# Designing an antibody Fv against a Sphingomonas DUF6894 protein

The surface the binder covers on its target, a DUF6894 domain-containing protein from Sphingomonas, is made of loops and an adjoining helix. The loops mix acidic side chains with methionine, leucine and isoleucine, while the helix sets small nonpolar residues among glutamates and arginines.

Target sequence: MIQIVDRQEQLLYEPAMPIFHIHIINQHSDCPDPEGHDLIDLEVARRVAIAGVREFLAHEIVKKGMLDLRGRVNIEDDEGVILASFPFDDAINVVGRAAV

Starting Fv: VH: EVQLLESGGGLVQPGGSLRLSCGASGFTVSRHTMSWVRQAPQKGLEWVSGIKRKDGSTNYADSVKGRFTISRDNSRNTVYLQMNSLRAEDTAIYYCAKAYGALSLLFYLEYFGPWGQGTLVTVSS VL: DIVMTQSPDSLAVSLGERATINCKSSQSLVLFSDDDILLAWYQQKPGQPPKVLISWGDYRLSGVPDRFSGSGSGTDFTLTINSLQAEDVAVYFCQQLKSYPPTFGQGTRLEIK

The predicted pose of the binder on its target:
Amino acid sequence: MIQIVDRQEQLLYEPAMPIFHIHIINQHSDCPDPEGHDLIDLEVARRVAIAGVREFLAHEIVKKGMLDLRGRVNIEDDEGVILASFPFDDAINVVGRAAV
Amino acid sequence: EVQLLESGGGLVQPGGSLRLSCGASGFTVSRHTMSWVRQAPQKGLEWVSGIKRKDGSTNYADSVKGRFTISRDNSRNTVYLQMNSLRAEDTAIYYCAKAYGALSLLFYLEYFGPWGQGTLVTVSS
Amino acid sequence: DIVMTQSPDSLAVSLGERATINCKSSQSLVLFSDDDILLAWYQQKPGQPPKVLISWGDYRLSGVPDRFSGSGSGTDFTLTINSLQAEDVAVYFCQQLKSYPPTFGQGTRLEIK
Repeated sequence: MIQIVDRQEQLLYEPAMPIFHIHIINQHSDCPDPEGHDLIDLEVARRVAIAGVREFLAHEIVKKGMLDLRGRVNIEDDEGVILASFPFDDAINVVGRAAV
Repeated sequence: EVQLLESGGGLVQPGGSLRLSCGASGFTVSRHTMSWVRQAPQKGLEWVSGIKRKDGSTNYADSVKGRFTISRDNSRNTVYLQMNSLRAEDTAIYYCAKAYGALSLLFYLEYFGPWGQGTLVTVSS
Repeated sequence: DIVMTQSPDSLAVSLGERATINCKSSQSLVLFSDDDILLAWYQQKPGQPPKVLISWGDYRLSGVPDRFSGSGSGTDFTLTINSLQAEDVAVYFCQQLKSYPPTFGQGTRLEIK
């Protein structure tokens, strides 16, 4: 009973939600995120990062006809500590051909 | 503890002005995107205005553009909404909220929490 | 602006039964695939401000009971409350996350039958 009340109070007044910086890094240029984003937790930040990588790759396909998976995304806090990092490969599934 | 407390609501005649205040504790408002959202009985929830965390850029719903101004005072940890040329359709409970956003080249993702308790603005002859 | 329409405007459901609330958008809320749904759900209990329950269409926020779930695709979305509890009496709102301005459904009032 006491824990349920404390949990609800924490949910309503979540202290100091972290800012997440989602940096996209590839072979040719970085796409840094110096502004950062107010996101509720790291799991949401991962979903945002995956969507961002997919958007980046889709634009590269449209502009250059090229899918270049040599890159990664870093999710950092406001102090530059890397909270998560994954390669572009983790954001997509390639179907119908072996990796080149 | 994170708290948001709106004040400054009241009864005002059409064409009048009010300034709403949103005092924050438990976090620094200038580090977060802040928004005003209003709620009227038949119109439901309507986003009114926002102010971005880093560059302080502002945006407004079309229904309030040119009449309302959002601002913040970092020394007081407070967000304001200056409301001018008030109309009957501006009658609502006005909430201050911290906004969540997301990175996108094409999309801006905002949803809101935590919210303050709200302050009632009534515009009536 | 993206118009969000909820149905029904109100419903009454018996304790322990399933409540279903629908939300329709005037534009697709899919980012790249049906798994990336740009929608949030809010609960507003009497005398309280709204509280976000679900973001990204189906991501239940911490502390939200498992009986709440979100689903849908394209322009049609559903909030489901399995095994309704008395504390679930509230107005529920959907909100699109795709473009400015953020827009909300008109709300659905949920009551115990």

All structures and binding outcomes here are computed predictions, and none comes from an experiment. Residues are numbered sequentially along each chain, not by an antibody scheme. Each variant is built on the best design so far, the baseline, and compared with it. The first baseline is the starting Fv, which has no reliable placement on the target.

## Variant 1

The swap is VL phenylalanine 32 to valine in CDR-L1, where no contacts can yet be assigned. The modelled interface is essentially unchanged, and the swap is dropped. Trading the ring for a small branched side chain leaves the placement uncertain.

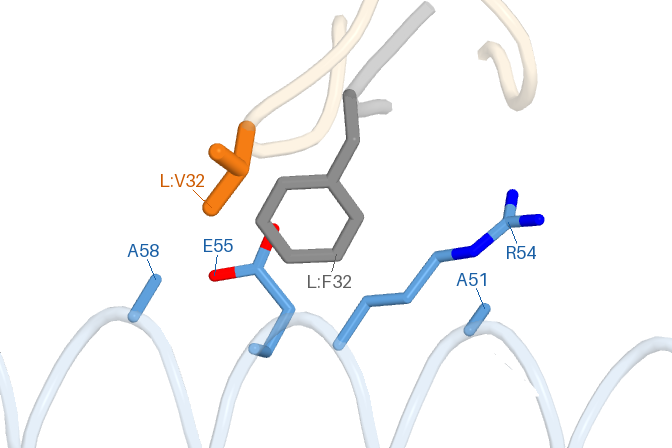
VL phenylalanine 32 to valine, with the old side chain gray, the new one orange, and target Ala51, Arg54, Glu55 and Ala58 blue. Throughout, dashed lines are the polar contacts of just the one model drawn; the text goes by what most predictions agree on, which may be fewer bonds.

## Variant 2

VH aspartate 55 to alanine removes a negative charge with no known partner from CDR-H2. The modelled interface holds level, so the baseline stays. There is still no dependable pose to interpret.

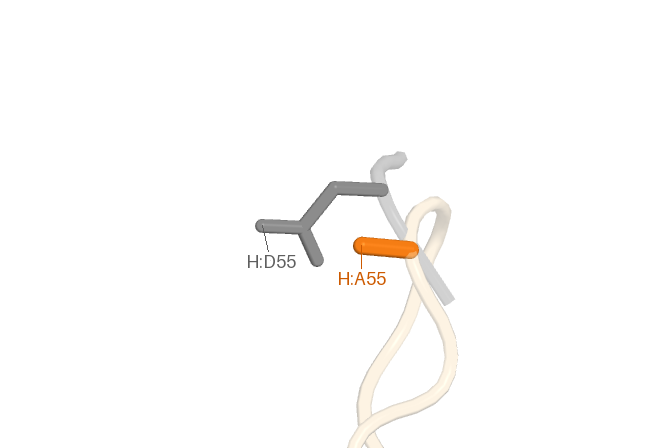
VH aspartate 55 to alanine, with no target residue near enough to draw.

## Variant 3

This variant combines VH aspartate 55 to leucine, VH alanine 102 to glycine, VL tyrosine 59 to phenylalanine and VL serine 62 to leucine. The modelled interface deteriorates, and all four are discarded. Neither design is placed reliably, so contacts cannot explain the decline.

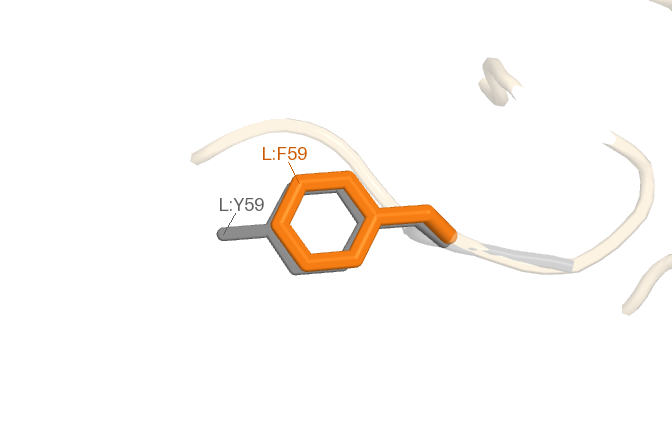
VL tyrosine 59 to phenylalanine, with the old binder superposed on the new pose and no target residue in range.

## Variant 4

CDR-H3 receives VH glycine 101 to threonine, phenylalanine 107 to tyrosine and tyrosine 111 to phenylalanine, while CDR-L2 receives VL tyrosine 59 to leucine. The modelled interface improves greatly, and this becomes the baseline.

The Fv now has a defined pose. VH Thr101 makes a backbone-to-backbone hydrogen bond with target Asp38, VH Tyr107 rests on target Ala51, and VH Phe111 meets target Ile40. VL Leu59 lies against Glu43, Val44 and Arg47 of the target helix. Threonine may restrain a loop that glycine leaves flexible, and leucine may suit the valine and the nonpolar stems of its charged neighbours, but no single swap can take the credit.

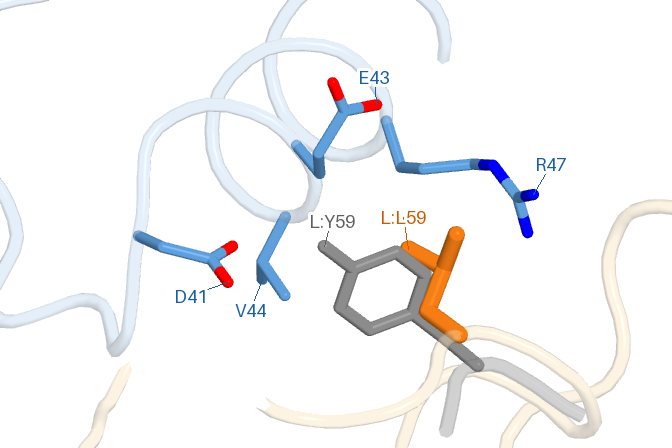
VL tyrosine 59 to leucine, beside target Asp41, Glu43, Val44 and Arg47.

## Variant 5

The swaps are VH phenylalanine 27 to tyrosine, VH arginine 53 to serine, VL leucine 31 to lysine and VL leucine 59 to phenylalanine. In the baseline, VH Phe27 touches target Met17, while VH Arg53 leans on target Ile19 and hydrogen-bonds to the backbone of Glu35 and Gly36. VL Leu31 grazes target Ala51, and VL Leu59 sits on the helix.

The modelled interface deteriorates sharply, and nothing is kept. The pose becomes uncertain. Serine is probably too short to replace arginine's hydrogen bonds, though any of the swaps could contribute.

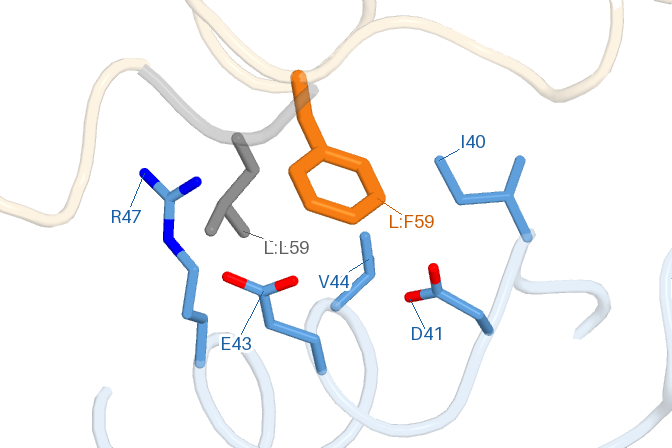
VL leucine 59 to phenylalanine, near target Ile40, Asp41, Glu43, Val44 and Arg47.

## Variant 6

VL tyrosine 100 to serine shrinks a CDR-L3 residue that has no consistent contact with the target. The modelled interface improves, and serine joins the baseline. It finds no steady partner either, and VL Trp56 loses its contact with target Val44, so the contacts do not account for the gain.

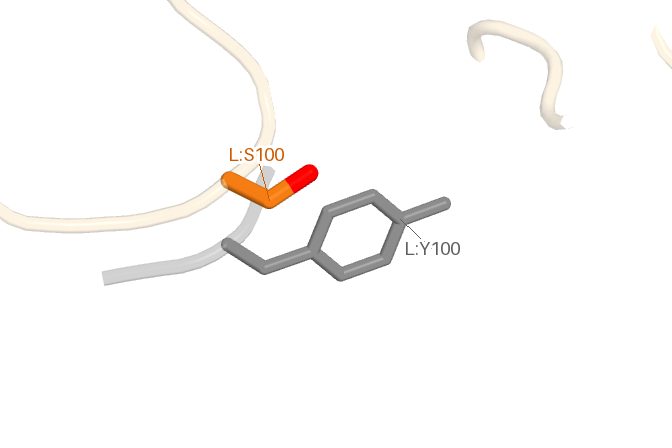
VL tyrosine 100 to serine, with no target residue close enough to show.

## Variant 7

VH tyrosine 100 to leucine replaces a CDR-H3 ring that lies across target Asp38, Leu39 and Ile40. A large deterioration of the modelled interface follows, so tyrosine stays. With this one swap the Fv loses its defined placement, suggesting that the target loop needs a broad, flat partner that leucine cannot imitate.

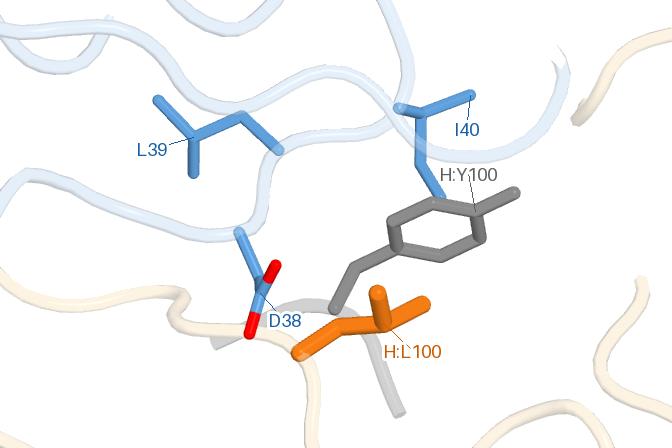
VH tyrosine 100 to leucine, beside target Asp38, Leu39 and Ile40.

## Variant 8

VH lysine 98 to arginine keeps the charge of a residue that touches target Met17 and forms a salt bridge with target Asp38. The modelled interface deteriorates, and lysine is retained.

Arginine holds neither contact, and VH Phe27, His32 and Pro114 also let go of target Met17. New contacts from VH Phe111 to target Val44 and from VL Asp36 to target Arg54 do not compensate. The larger guanidinium group may fit poorly here and shift the Fv away from the methionine.

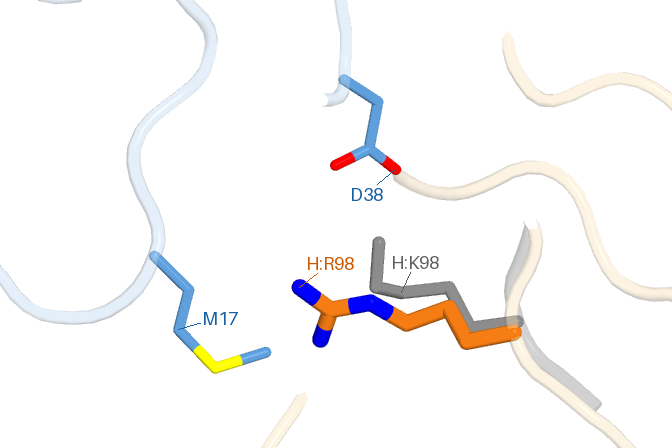
VH lysine 98 to arginine, with target Met17 and Asp38.

## Variant 9

In CDR-H1, the swap is VH histidine 32 to arginine. The histidine touches target Met17 and Asp38 and hydrogen-bonds to the latter. Here the modelled interface improves, and arginine is carried forward.

VH Arg32 still touches both residues, but now forms a salt bridge with target Asp38, hydrogen-bonds to the Met17 backbone and reaches Ile19. Its length and positive charge probably suit this acidic spot well enough to outweigh a lost contact between VH Pro114 and target Met17.

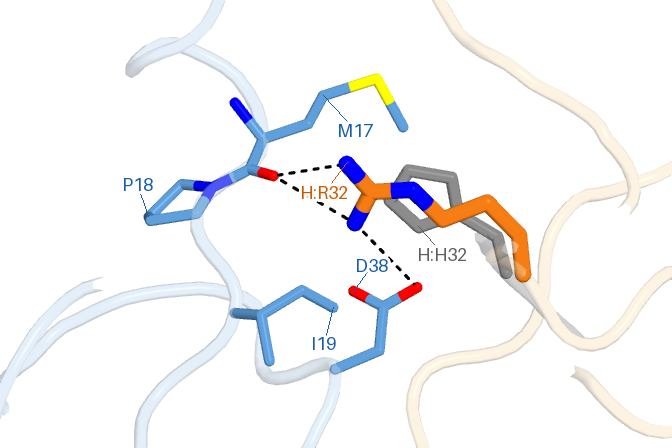
VH histidine 32 to arginine, among target Met17, Pro18, Ile19 and Asp38.

## Variant 10

VL aspartate 35 to glycine removes a CDR-L1 side chain with no lasting target partner. The modelled interface is about the same, and the baseline stands. Glycine also stays unengaged, so the charge seems to matter little.

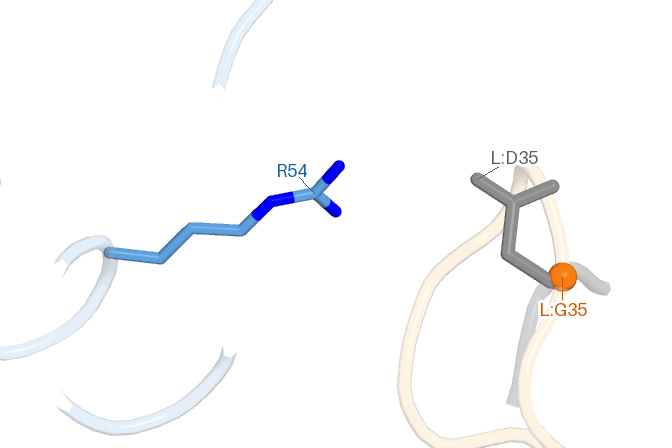
VL aspartate 35 to glycine, near target Arg54.

## Variant 11

VH glycine 113 to glutamate adds a charge at a CDR-H3 position without steady target contact. No real change appears in the modelled interface, and glycine remains. The glutamate finds no partner, and VH Arg32 slips off target Ile19 at little apparent cost.

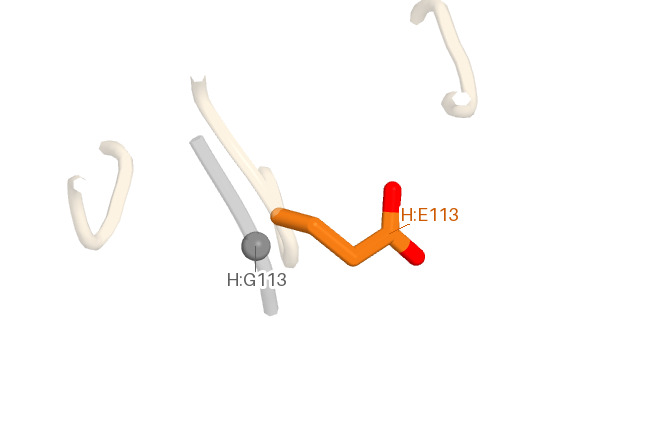
VH glycine 113 to glutamate, with no target residue within drawing range.

## Variant 12

VL serine 99 to lysine alters a CDR-L3 residue that does not consistently touch the target. The modelled interface stays level, and the swap is not adopted. Lysine is likewise unpaired, and a new contact between VH Phe27 and target Glu14 brings no evident benefit.

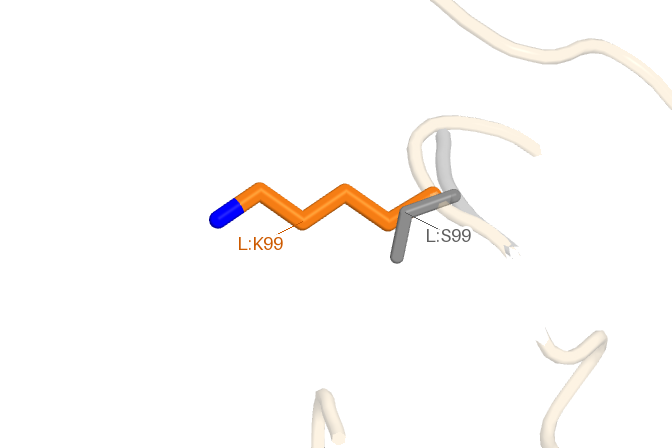
VL serine 99 to lysine, with no target residue near enough to appear.

## Variant 13

VH lysine 54 to leucine, tyrosine 100 to arginine and phenylalanine 111 to valine come with VL leucine 59 to glutamate. Beforehand, VH Lys54 brushes target Glu35, VH Tyr100 covers target Asp38 to Ile40, VH Phe111 meets target Ile40, and VL Leu59 lies on the helix.

The modelled interface deteriorates severely, and the set is rejected. No reliable pose survives. Losing both rings plausibly uncovers target Ile40, and the new glutamate may be repelled by target Glu43, but these effects cannot be separated.

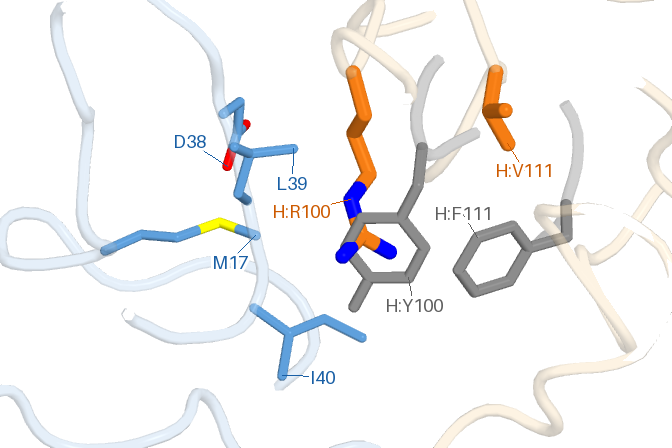
VH tyrosine 100 to arginine and phenylalanine 111 to valine, with target Met17, Asp38, Leu39 and Ile40.

## Variant 14

VH phenylalanine 111 to tyrosine restores the starting residue at a position touching target Ile40. The modelled interface is effectively unchanged, so phenylalanine stays. Tyrosine makes the same contact, suggesting that either ring serves and that the gain in variant 4 owes more to its other swaps.

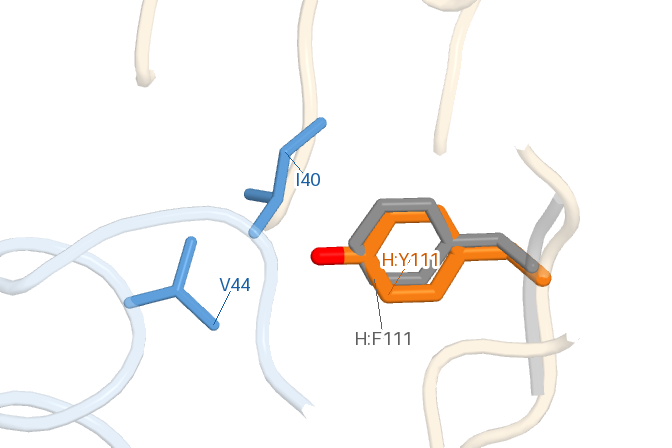
VH phenylalanine 111 to tyrosine, beside target Ile40 and Val44.

## Variant 15

VH lysine 98 to histidine replaces the side chain that touches target Met17 and pairs with target Asp38. The modelled interface holds steady, and the baseline keeps lysine.

Histidine contacts both residues and hydrogen-bonds to the aspartate, while VH Pro114 regains target Met17. Taken with the arginine result, this suggests that fit and a polar bond matter more here than a full positive charge.

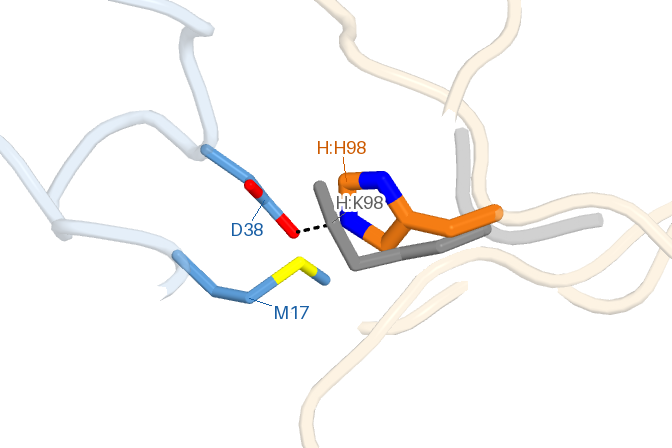
VH lysine 98 to histidine, with target Met17 and Asp38.

## Variant 16

The swaps are VH threonine 101 to glycine, VH leucine 105 to phenylalanine, VL serine 55 to alanine and VL leucine 59 to tyrosine. VH Thr101 bonds through its backbone to target Asp38, and VH Leu105 skims target Glu55. Framework residue VL Ser55 lightly touches target Ile40 and Val44, and VL Leu59 covers target Glu43, Val44 and Arg47.

The modelled interface deteriorates greatly, and the baseline is kept. Yet VH Gly101 preserves the backbone bond, VH Phe105 rests on target Ala51 and Glu55, and VL Tyr59 keeps the helix contacts while adding a hydrogen bond to target Asp41.

VL Ala55, however, has no steady contact. VH Ala102 leaves target Val48, VH Ser104 loses its hydrogen bond to target Glu55, and VL Phe32 leaves target Ala51. The larger rings may displace their neighbours, or glycine may loosen CDR-H3, but no swap is isolated.

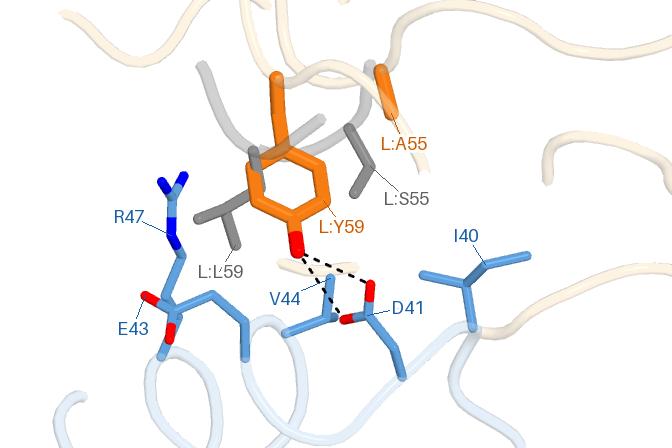
VL leucine 59 to tyrosine and serine 55 to alanine, near target Ile40, Asp41, Glu43, Val44 and Arg47.

## What this target wants from a binder

The best design is variant 9, whose modelled interface is confidently placed and far better than that of the start. It carries VH Arg32, Thr101, Tyr107 and Phe111 with VL Leu59 and Ser100.

Final Fv: VH: EVQLLESGGGLVQPGGSLRLSCGASGFTVSRRTMSWVRQAPQKGLEWVSGIKRKDGSTNYADSVKGRFTISRDNSRNTVYLQMNSLRAEDTAIYYCAKAYTALSLLYYLEFFGPWGQGTLVTVSS VL: DIVMTQSPDSLAVSLGERATINCKSSQSLVLFSDDDILLAWYQQKPGQPPKVLISWGDLRLSGVPDRFSGSGSGTDFTLTINSLQAEDVAVYFCQQLKSSPPTFGQGTRLEIK

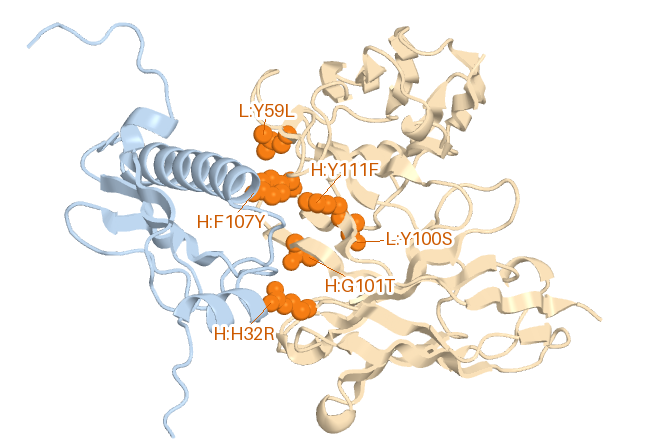
The whole final complex, with the target pale blue, the binder pale orange and side chains that differ from the start as orange spheres.

On the target loops, the predictions favor hydrogen-bond donors around Asp38 that also lie against Met17: arginine at VH 32, and lysine or histidine at VH 98. They favor aromatic cover for target Ile40, with tyrosine at VH 100 and phenylalanine or tyrosine at VH 111. VH Arg53 and Thr101 bond to the target backbone, and VH Arg31 pairs with target Asp78, though none is tested alone.

On the helix, the favored design has leucine at VL 59, a position only ever changed alongside others. VL Asp36 and Asp58 form salt bridges with target Arg47, VL Trp56 and VH Ala102 cover target Val48, and VH Ser104 bonds to target Glu55. Serine is also preferred to tyrosine at VL 100, for reasons that remain unclear.

The predictions argue against leucine at VH 100 and arginine at VH 98 and, less certainly, against aromatic or acidic residues at VL 59. They also caution against gaining contacts at one position while giving up established ones nearby.